Mutating an antibody Fv against a Roadblock/LAMTOR2 domain protein

Target, a Roadblock/LAMTOR2 domain-containing protein from Methanomicrobiales: MTEKHPLREKIQGFIDEIMALEGVEACALVSRDGLVMGKCFEQHIPASTFAAMSATMLASSEASASIVHIKPPHVVLAEADNATILVMGAGSGALITSLLNVSADITSVKGQLTELARRIGEEV

Starting Fv: VH: QVQLVQSGAEVRKPGASVTVSCKTSGYTTTGRAVVWVRQAPGQGLEWMGVIYAPNGKAYFAQKFKGRVTLTRDTSTSTVFMELSSLRSDDTAIYYCARLRGWEVLGFDFGDQDFWGQGTLVTVSS VL: DIVMTQSPLSLPVTPGEAASISCRSSQSLDDGFFGAELDWYLQKPGQSPQLLIYLGSNRHTGVPHRFSGSGSGTEFTLKISRVEAEDVGVYYCMQSSEGITFGQGTKVEIK

In silico complex, binder last:
């Protein structure tokens, strides 16, 4: 009997939706413990390392928020001169991480990713 | 049922360009990547790049950056691979493919790996 | 780039014998939520490649149970418990952890 993973098909569909957003250069959907569920990166990028570090970024920001008694952040941004890393929780089990180019409308991308993260969280 | 149908064989001289088309029929291609792989005579498989057909974003193996262009026409569900500055060692069968699918318990609503039939490109003086 | 190394590159077999093909990656492929990012393909003479095993050990639909995949980390194996004439062709492993890289191929022939 062949093992089936219908969630994997849904995950690939979500990756395609993220990549369709204007300004998104790369992305991954990652479990909270840092395992890659789906990704789109250039060949030379160590996507699994980036995914693990993105999970750490989100976890660290959630811990910092708890220490100062604010609600968990819904997004973490790391803004560099030439790009932005955007990390967002997707339900209790997953997160989205993405690389945005300098021309990206961060507010628009955040809004679209927020709705997508809600849909992803319902599936995982 | 998804099928990938490629354009016919091509003969080119060194220095020219070639375009291979890959049309998807059957199951929707929305949100799906199309991968390009080639195989020189008597050699193994070599990945060239990938295009996300809905938005046209493409990514390339380092060896082919600067020589390969991937484009799409969403109205015809067709993607195109153009290889420029052809050399004799570009003689190969070129495949388009959709990789990494699963089958869902006999009801066949999941993603499946599909390969085109291949397009022979011959580069000779 | 992740380098994929297959051995042997040529594997003449007698029908009914077992066959084993090894694939080594230059770095771990255990980064995937669903399993190792390692697939096996068979390319029969004159045909396009076809998926055999995905995520290290899962048989694609219609693949006979005599094919099995195993391994983790950097070491993976495809086994054919009893080779049949229809199993002739070139077998490739493929990683998808970072980009896509194929092994060199293992040509299985009946001797």
């Amino acid at each position: 009997m062949t093992e089936k993973h219908p969630l994997r098909e849904k995950i690939q569909g979500f990756i395609d939706e993220i990549m369709a957003l204007e300004g998104v250069e790369a992305c991954a959907l990652v479990s909270r413990d840092g395992l890659v569920m789906g990704k789109c990166f250039e060949q030379h990028i160590p996507a699994s390392t980036f995914a693990a570090m993105s999970a750490t970024m989100l976890a660290s920001s959630e811990a910092s928020a708890s220490i100062v008694h604010i609600k968990p952040p819904h997004v973490v941004l790391a803004e560099a001169d030439n790009a932005t890393i955007l990390v967002m929780g997707a339900g209790s089990g997953a997160l989205i991480t993405s690389l945005l180019n300098v021309s990206a409308d961060i507010t628009s991308v955040k809004g679209q990713l927020t709705e997508l993260a809600r849909r992803i969280g319902e599936e995982v | 049922q998804v099928q990938l149908v490629q354009s016919g064989a091509e003969v080119r001289k060194p220095g020219a360009s070639v375009t291979v088309s890959c049309k998807t029929s059957g199951y929707t291609t929305t949100g799906r990547a199309v991968v390009w792989v080639r195989q020189a005579p008597g050699q193994g498989l070599e990945w060239m790049g990938v295009i996300y057909a809905p938005n046209g974003k493409a990514y390339f193996a380092q060896k082919f950056k600067g020589r390969v262009t991937l484009t799409r026409d969403t109205s015809t569900s067709t993607v195109f691979m153009e290889l420029s500055s052809l050399r004799s060692d570009d003689t190969a069968i070129y495949y388009c493919a959709r990789l990494r699918g699963w089958e869902v318990l006999g009801f066949d609503f999941g993603d499946q790996d599909f390969w085109g039939q291949g397009t022979l490109v011959t580069v000779s003086s | 780039d992740i380098v994929m190394t297959q051995s042997p590159l040529s594997l003449p077999v007698t029908p009914g014998e077992a066959a084993s093909i090894s694939c080594r990656s230059s770095q771990s492929l255990d980064d995937g939520f669903f399993g190792a990012e390692l697939d096996w393909y068979l390319q029969k003479p004159g045909q396009s490649p076809q998926l055999l095993i995905y995520l290290g050990s899962n048989r694609h639909t219609g693949v006979p149970h005599r094919f099995s995949g195993s391994g983790s980390g950097t070491e993976f194996t495809l086994k054919i418990s009893r080779v049949e004439a229809e199993d002739v062709g070139v077998y490739y492993c493929m990683q998808s952890s970072e980009g896509i890289t194929f092994g060199q191929g293992t040509k299985v022939e009946i001797k």

The site spanned the target's N-terminal residues, the helix carrying R8, E9 and M19, strand residues including E25 and V36 to C40, and the loop from F41 to P46. Antibody residues are labelled heavy or light and numbered sequentially along each chain, without an antibody numbering scheme; unlabelled residues belong to the target. All structures and outcomes were computed, and none was confirmed by experiment. Each mutant was built on and compared with the baseline, the best design up to that point.

Mutant 1 was heavy R32L with light R59W/S96N. Heavy R32 had formed a salt bridge with E9, the light S96 backbone had hydrogen-bonded to K39, and light R59 had no lasting contact. The mutations appeared to compromise predicted binding. No reliable pose emerged, so the loss could not be assigned to any one of them.

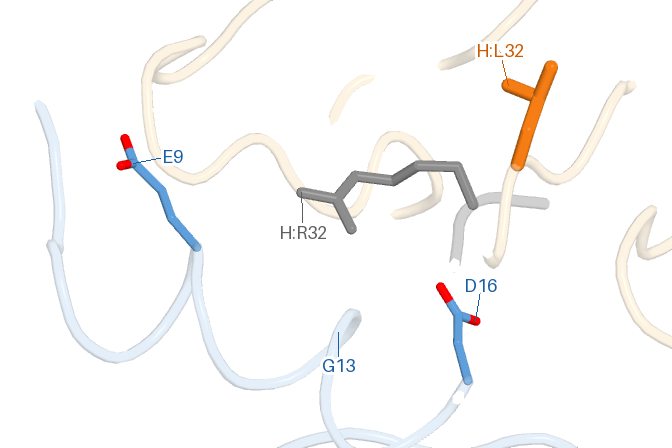
Heavy R32L with target E9, G13 and D16, showing the old side chain in gray, the new in orange and target residues in blue. Each close-up shows one of several predicted models, with close polar atoms joined by dashes; the text counts only contacts that most of the models share.

Mutant 2 was heavy R32E with light Y54D/R59G. Besides revisiting the two arginines, it replaced light Y54, which had lain against H5 and hydrogen-bonded to the E3 backbone. Placed in the baseline, the set left predicted binding about where it was. Heavy E32 lost touch with the target, while light D54 formed a salt bridge with R8. Either the E9 bridge was dispensable or the new one compensated.

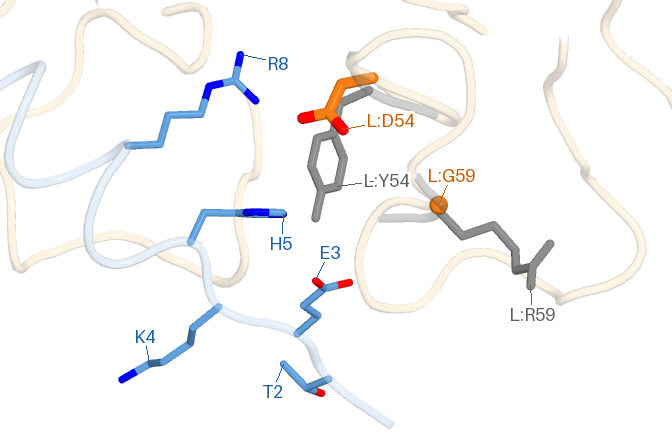
Light Y54D/R59G with target E3, H5 and R8.

Mutant 3 was heavy Y52H with light F34I/L55D. Heavy Y52 had rested on C40, light F34 on L7, R8, I11 and M37, and light L55 on R8. The combination seemed to hurt predicted binding badly, and the complex could not be modelled with confidence. All three mutations reduced nonpolar surface at the interface, a plausible shared cause.

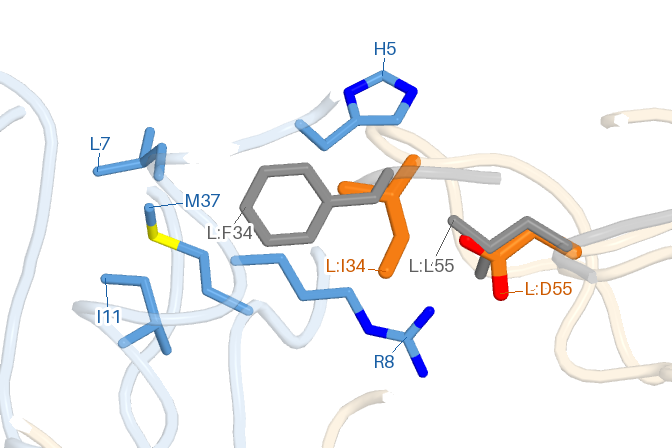
Light F34I/L55D overlaid on the baseline pose, with target L7, R8, I11 and M37.

Mutant 4 was light F34V/R59L/H60Y/E98K. Light F34 had covered the patch around L7 and M37, light E98 had leaned on P46, and the other two had no stable contact. Predicted binding appeared severely compromised, with no dependable pose. A second small, branched substitute for light F34 had accompanied a large loss, suggesting that the patch needed the broad ring, although neither mutant isolated it.

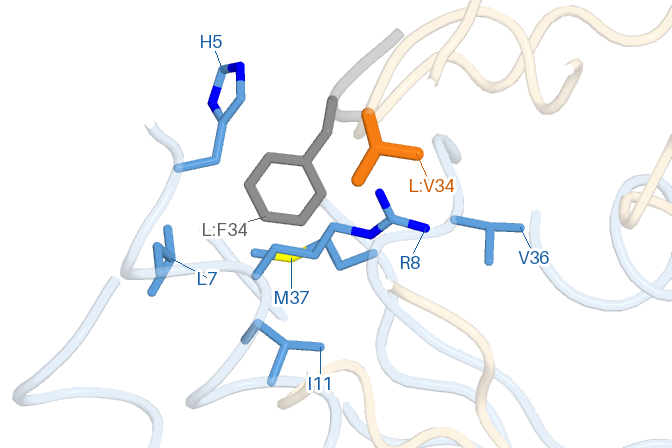
Light F34V overlaid on the baseline pose, with target L7, I11 and M37.

Mutant 5 was heavy Y59R/G110H/D111K. Heavy Y59 had contacted M19, C40, F41 and E42 and hydrogen-bonded to the E25 backbone, whereas heavy G110 and D111 had only grazed E9. In the baseline, these mutations shifted predicted binding sharply for the worse. The pose was left uncertain. Losing so well-connected a ring was a likely cause, though replacing glycine could also have strained CDR-H3.

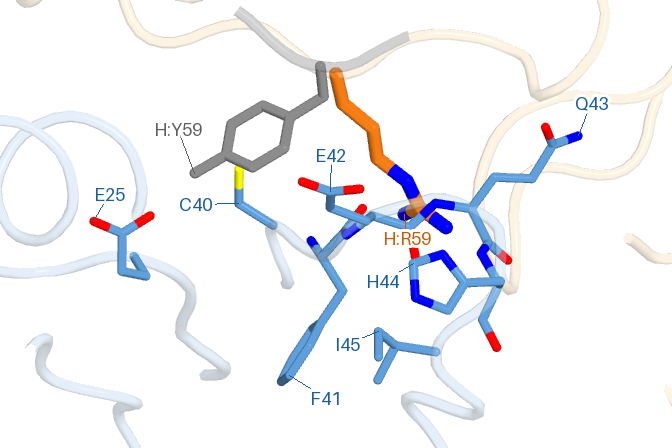
Heavy Y59R overlaid on the baseline pose, with target E25, C40, F41 and E42.

Mutant 6 was heavy G31K with light H60T/I100F. Of the original residues, only light I100 had reached the target, brushing Q43. The changes seemed not to matter for predicted binding. Light F100 still just brushed Q43; elsewhere, heavy Y52 gained a hydrogen bond to D16 and light Y54 lost its bond to E3. These positions were probably too peripheral to count for much.

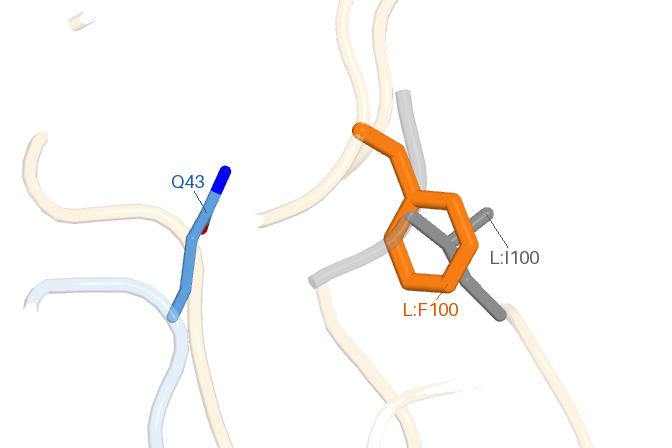
Light I100F with target Q43.

Mutant 7 was heavy W102F/L105R with light D31I/R59I. Heavy W102 had lain against R8, and light D31 had touched S48 and paired backbone to backbone with V36. The other two had no persistent contact. The set appeared to weaken predicted binding and gave no trustworthy pose. A branched isoleucine might have disturbed the backbone pairing, but that remained conjecture.

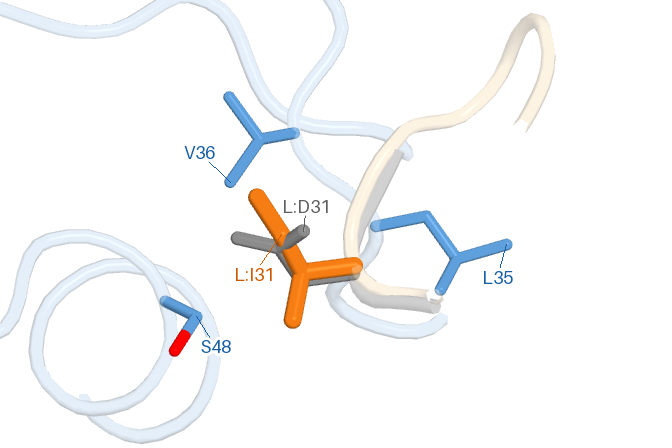
Light D31I with target L35, V36 and S48.

Mutant 8 was heavy Y27I/W102R/D111L. Heavy Y27 had made no regular contact, heavy W102 had met R8, and heavy D111 had skimmed E9. Introduced into the baseline, the mutations left predicted binding essentially unchanged. The pose shifted: heavy R102 and L111 only skimmed R8 and E9, respectively, heavy R32 reached Q12, and light Y54 lost its E3 bond. The tryptophan thus looked dispensable.

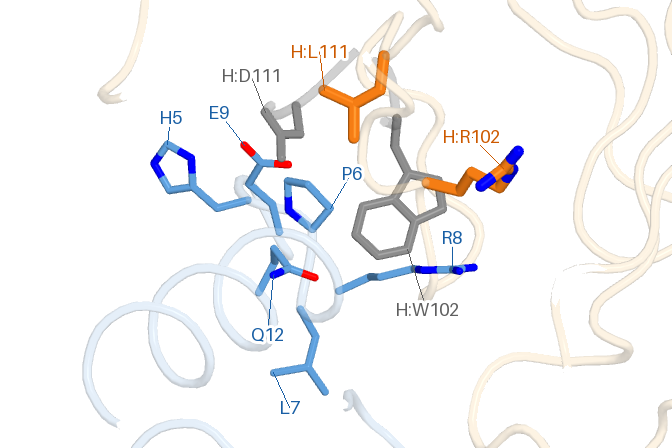
Heavy W102R/D111L with target R8, E9 and Q12.

Mutant 9 was light D31G/N58Y/I100L. Light D31 had contacted V36 and S48, light N58 had grazed E3 and H5, and light I100 had grazed Q43. The trio seemed to help predicted binding and became the baseline. Light G31 kept the V36 pairing, which needed no side chain, and light Y58 spread over M1, T2 and H5. Light L100 lost contact, while heavy Y52 bonded to D16. The larger ring's reach plausibly contributed, as could glycine's flexibility.

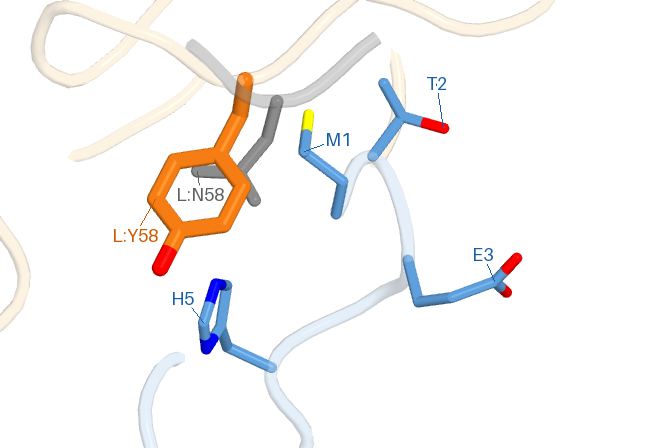
Light N58Y with target M1, T2 and H5.

Mutant 10 was heavy N55H/K57R/W102G. In the new baseline, heavy N55 had only just reached M19, heavy K57 had formed a salt bridge with E25, and heavy W102 no longer held a contact. The mutations appeared to boost predicted binding and were carried forward. Heavy H55 and R57 both settled against M19, and the arginine kept the bridge while hydrogen-bonding to the V24 backbone. Heavy G102 made no contact, and heavy Y52 lost its D16 bond. Better coverage of the methionine, with guanidinium's extra hydrogen-bond donors, offered a likely explanation.

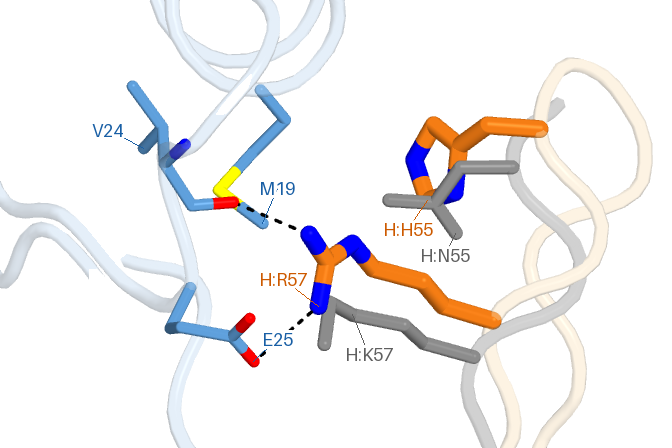
Heavy N55H/K57R with target M19, V24 and E25.

Mutant 11 was heavy Y52F/V104E with light H60R/E98R. Heavy Y52 had sat on C40, heavy V104 on K39 and light E98 on P46, while light H60 had brushed T2. Added to the baseline, the set shifted predicted binding unfavorably. The Fv adopted a different pose, with heavy F52 on E42, Q43 and H44, heavy E104 hydrogen-bonding to H44, and neither arginine engaged. The new contacts apparently did not repay those surrendered.

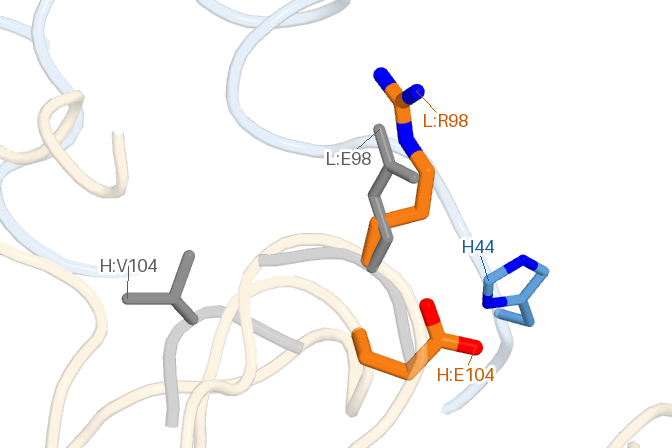
Heavy V104E and light E98R with target H44, the baseline Fv overlaid on the mutant's pose.

Mutant 12 was heavy T29S/R100Y with light E98I/L100Y. Heavy R100 had sat near the like-charged R8, light E98 had touched P46, and the other two had no firm contact. The mutations seemed to help predicted binding, and this mutant became the baseline. Heavy Y100 hydrogen-bonded to R8 through its backbone, and light I98 covered both H44 and P46; heavy S29 and light Y100 stayed unengaged. Relieved repulsion and nonpolar packing on the two rings could each have contributed.

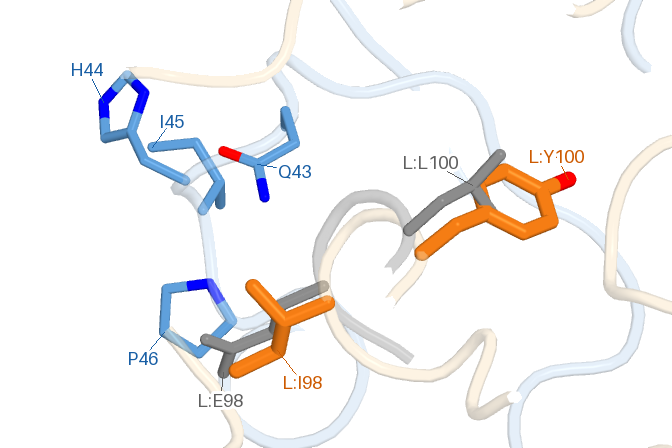
Light E98I/L100Y with target Q43, H44 and P46.

Mutant 13 was heavy G101D/G110D with light L55K/T61V. Light L55 had rested on R8, which heavy G101 had grazed; the others had no consistent contact. Predicted binding appeared greatly compromised, and no convincing pose was found. Charge of either sign at light 55 had now accompanied a large loss, suggesting a need for nonpolar contact with R8. Both replacements of heavy G110 had done likewise, however, so the cause stayed ambiguous.

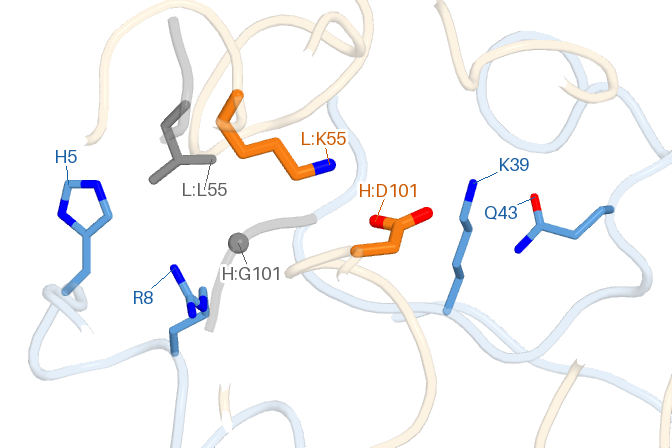
Light L55K and heavy G101D with target H5, R8 and K39.

Mutant 14 was heavy P54A/G101L/E103N. Heavy P54 had lain against D16, heavy G101 had brushed R8, and heavy E103 had brushed Q12 and K39. In the baseline, the mutations shifted predicted binding for the worse. Heavy A54 kept its contact, heavy N103 still grazed K39, and heavy L101 pressed against R8 and E9. Heavy R32, however, lost its contact with Q12 and a salt bridge it had acquired with D16. Bulk in place of glycine may have displaced the Fv along the helix.

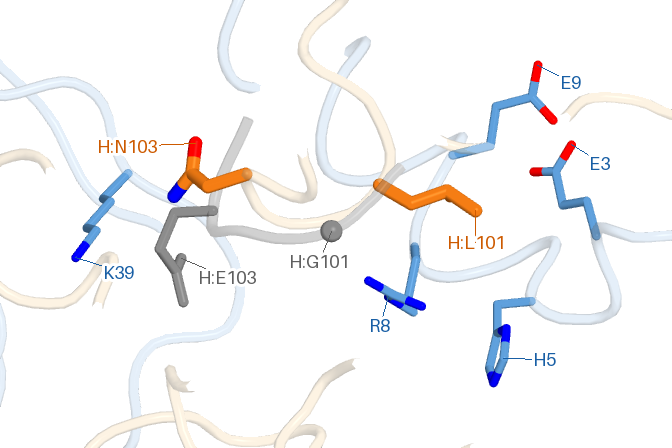
Heavy G101L/E103N with target R8, E9 and K39, the baseline Fv overlaid on the mutant's pose.

The best design was mutant 12, carrying heavy T29S/N55H/K57R/R100Y/W102G and light D31G/N58Y/E98I/I100Y. Its predicted binding was far better than the starting Fv's, although the modelled interface was only moderately confident.

Final Fv: VH: QVQLVQSGAEVRKPGASVTVSCKTSGYTSTGRAVVWVRQAPGQGLEWMGVIYAPHGRAYFAQKFKGRVTLTRDTSTSTVFMELSSLRSDDTAIYYCARLYGGEVLGFDFGDQDFWGQGTLVTVSS VL: DIVMTQSPLSLPVTPGEAASISCRSSQSLDGGFFGAELDWYLQKPGQSPQLLIYLGSYRHTGVPHRFSGSGSGTEFTLKISRVEAEDVGVYYCMQSSIGYTFGQGTKVEIK

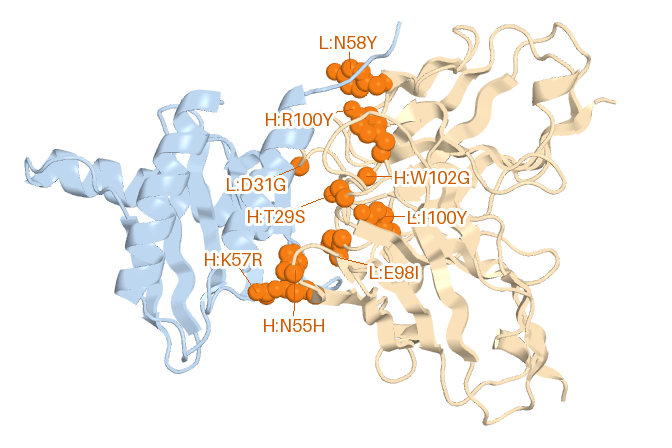
The final complex, with the target pale blue, the Fv pale orange and side chains that differ from the start as orange spheres.

Because mutations always came in groups, the preferences of single positions remained inferences. The predictions favored keeping an aromatic core: light F33 and F34 over L7, L35 and M37, and heavy Y52 and Y59 along C40 to E42. Backbone hydrogen bonds to V36, K39 and Q43 accompanied it, with glycine sufficient at light 31. Around that core they favored tyrosine at light 58 against H5, histidine and arginine at heavy 55 and 57 by M19 and E25, and isoleucine at light 98 on H44 and P46. Near R8, they preferred leucine at light 55 and an uncharged residue at heavy 100. They argued against shrinking light F34, placing charge at light 55 or heavy 59, putting a basic residue at light 98, or replacing heavy G101 or G110.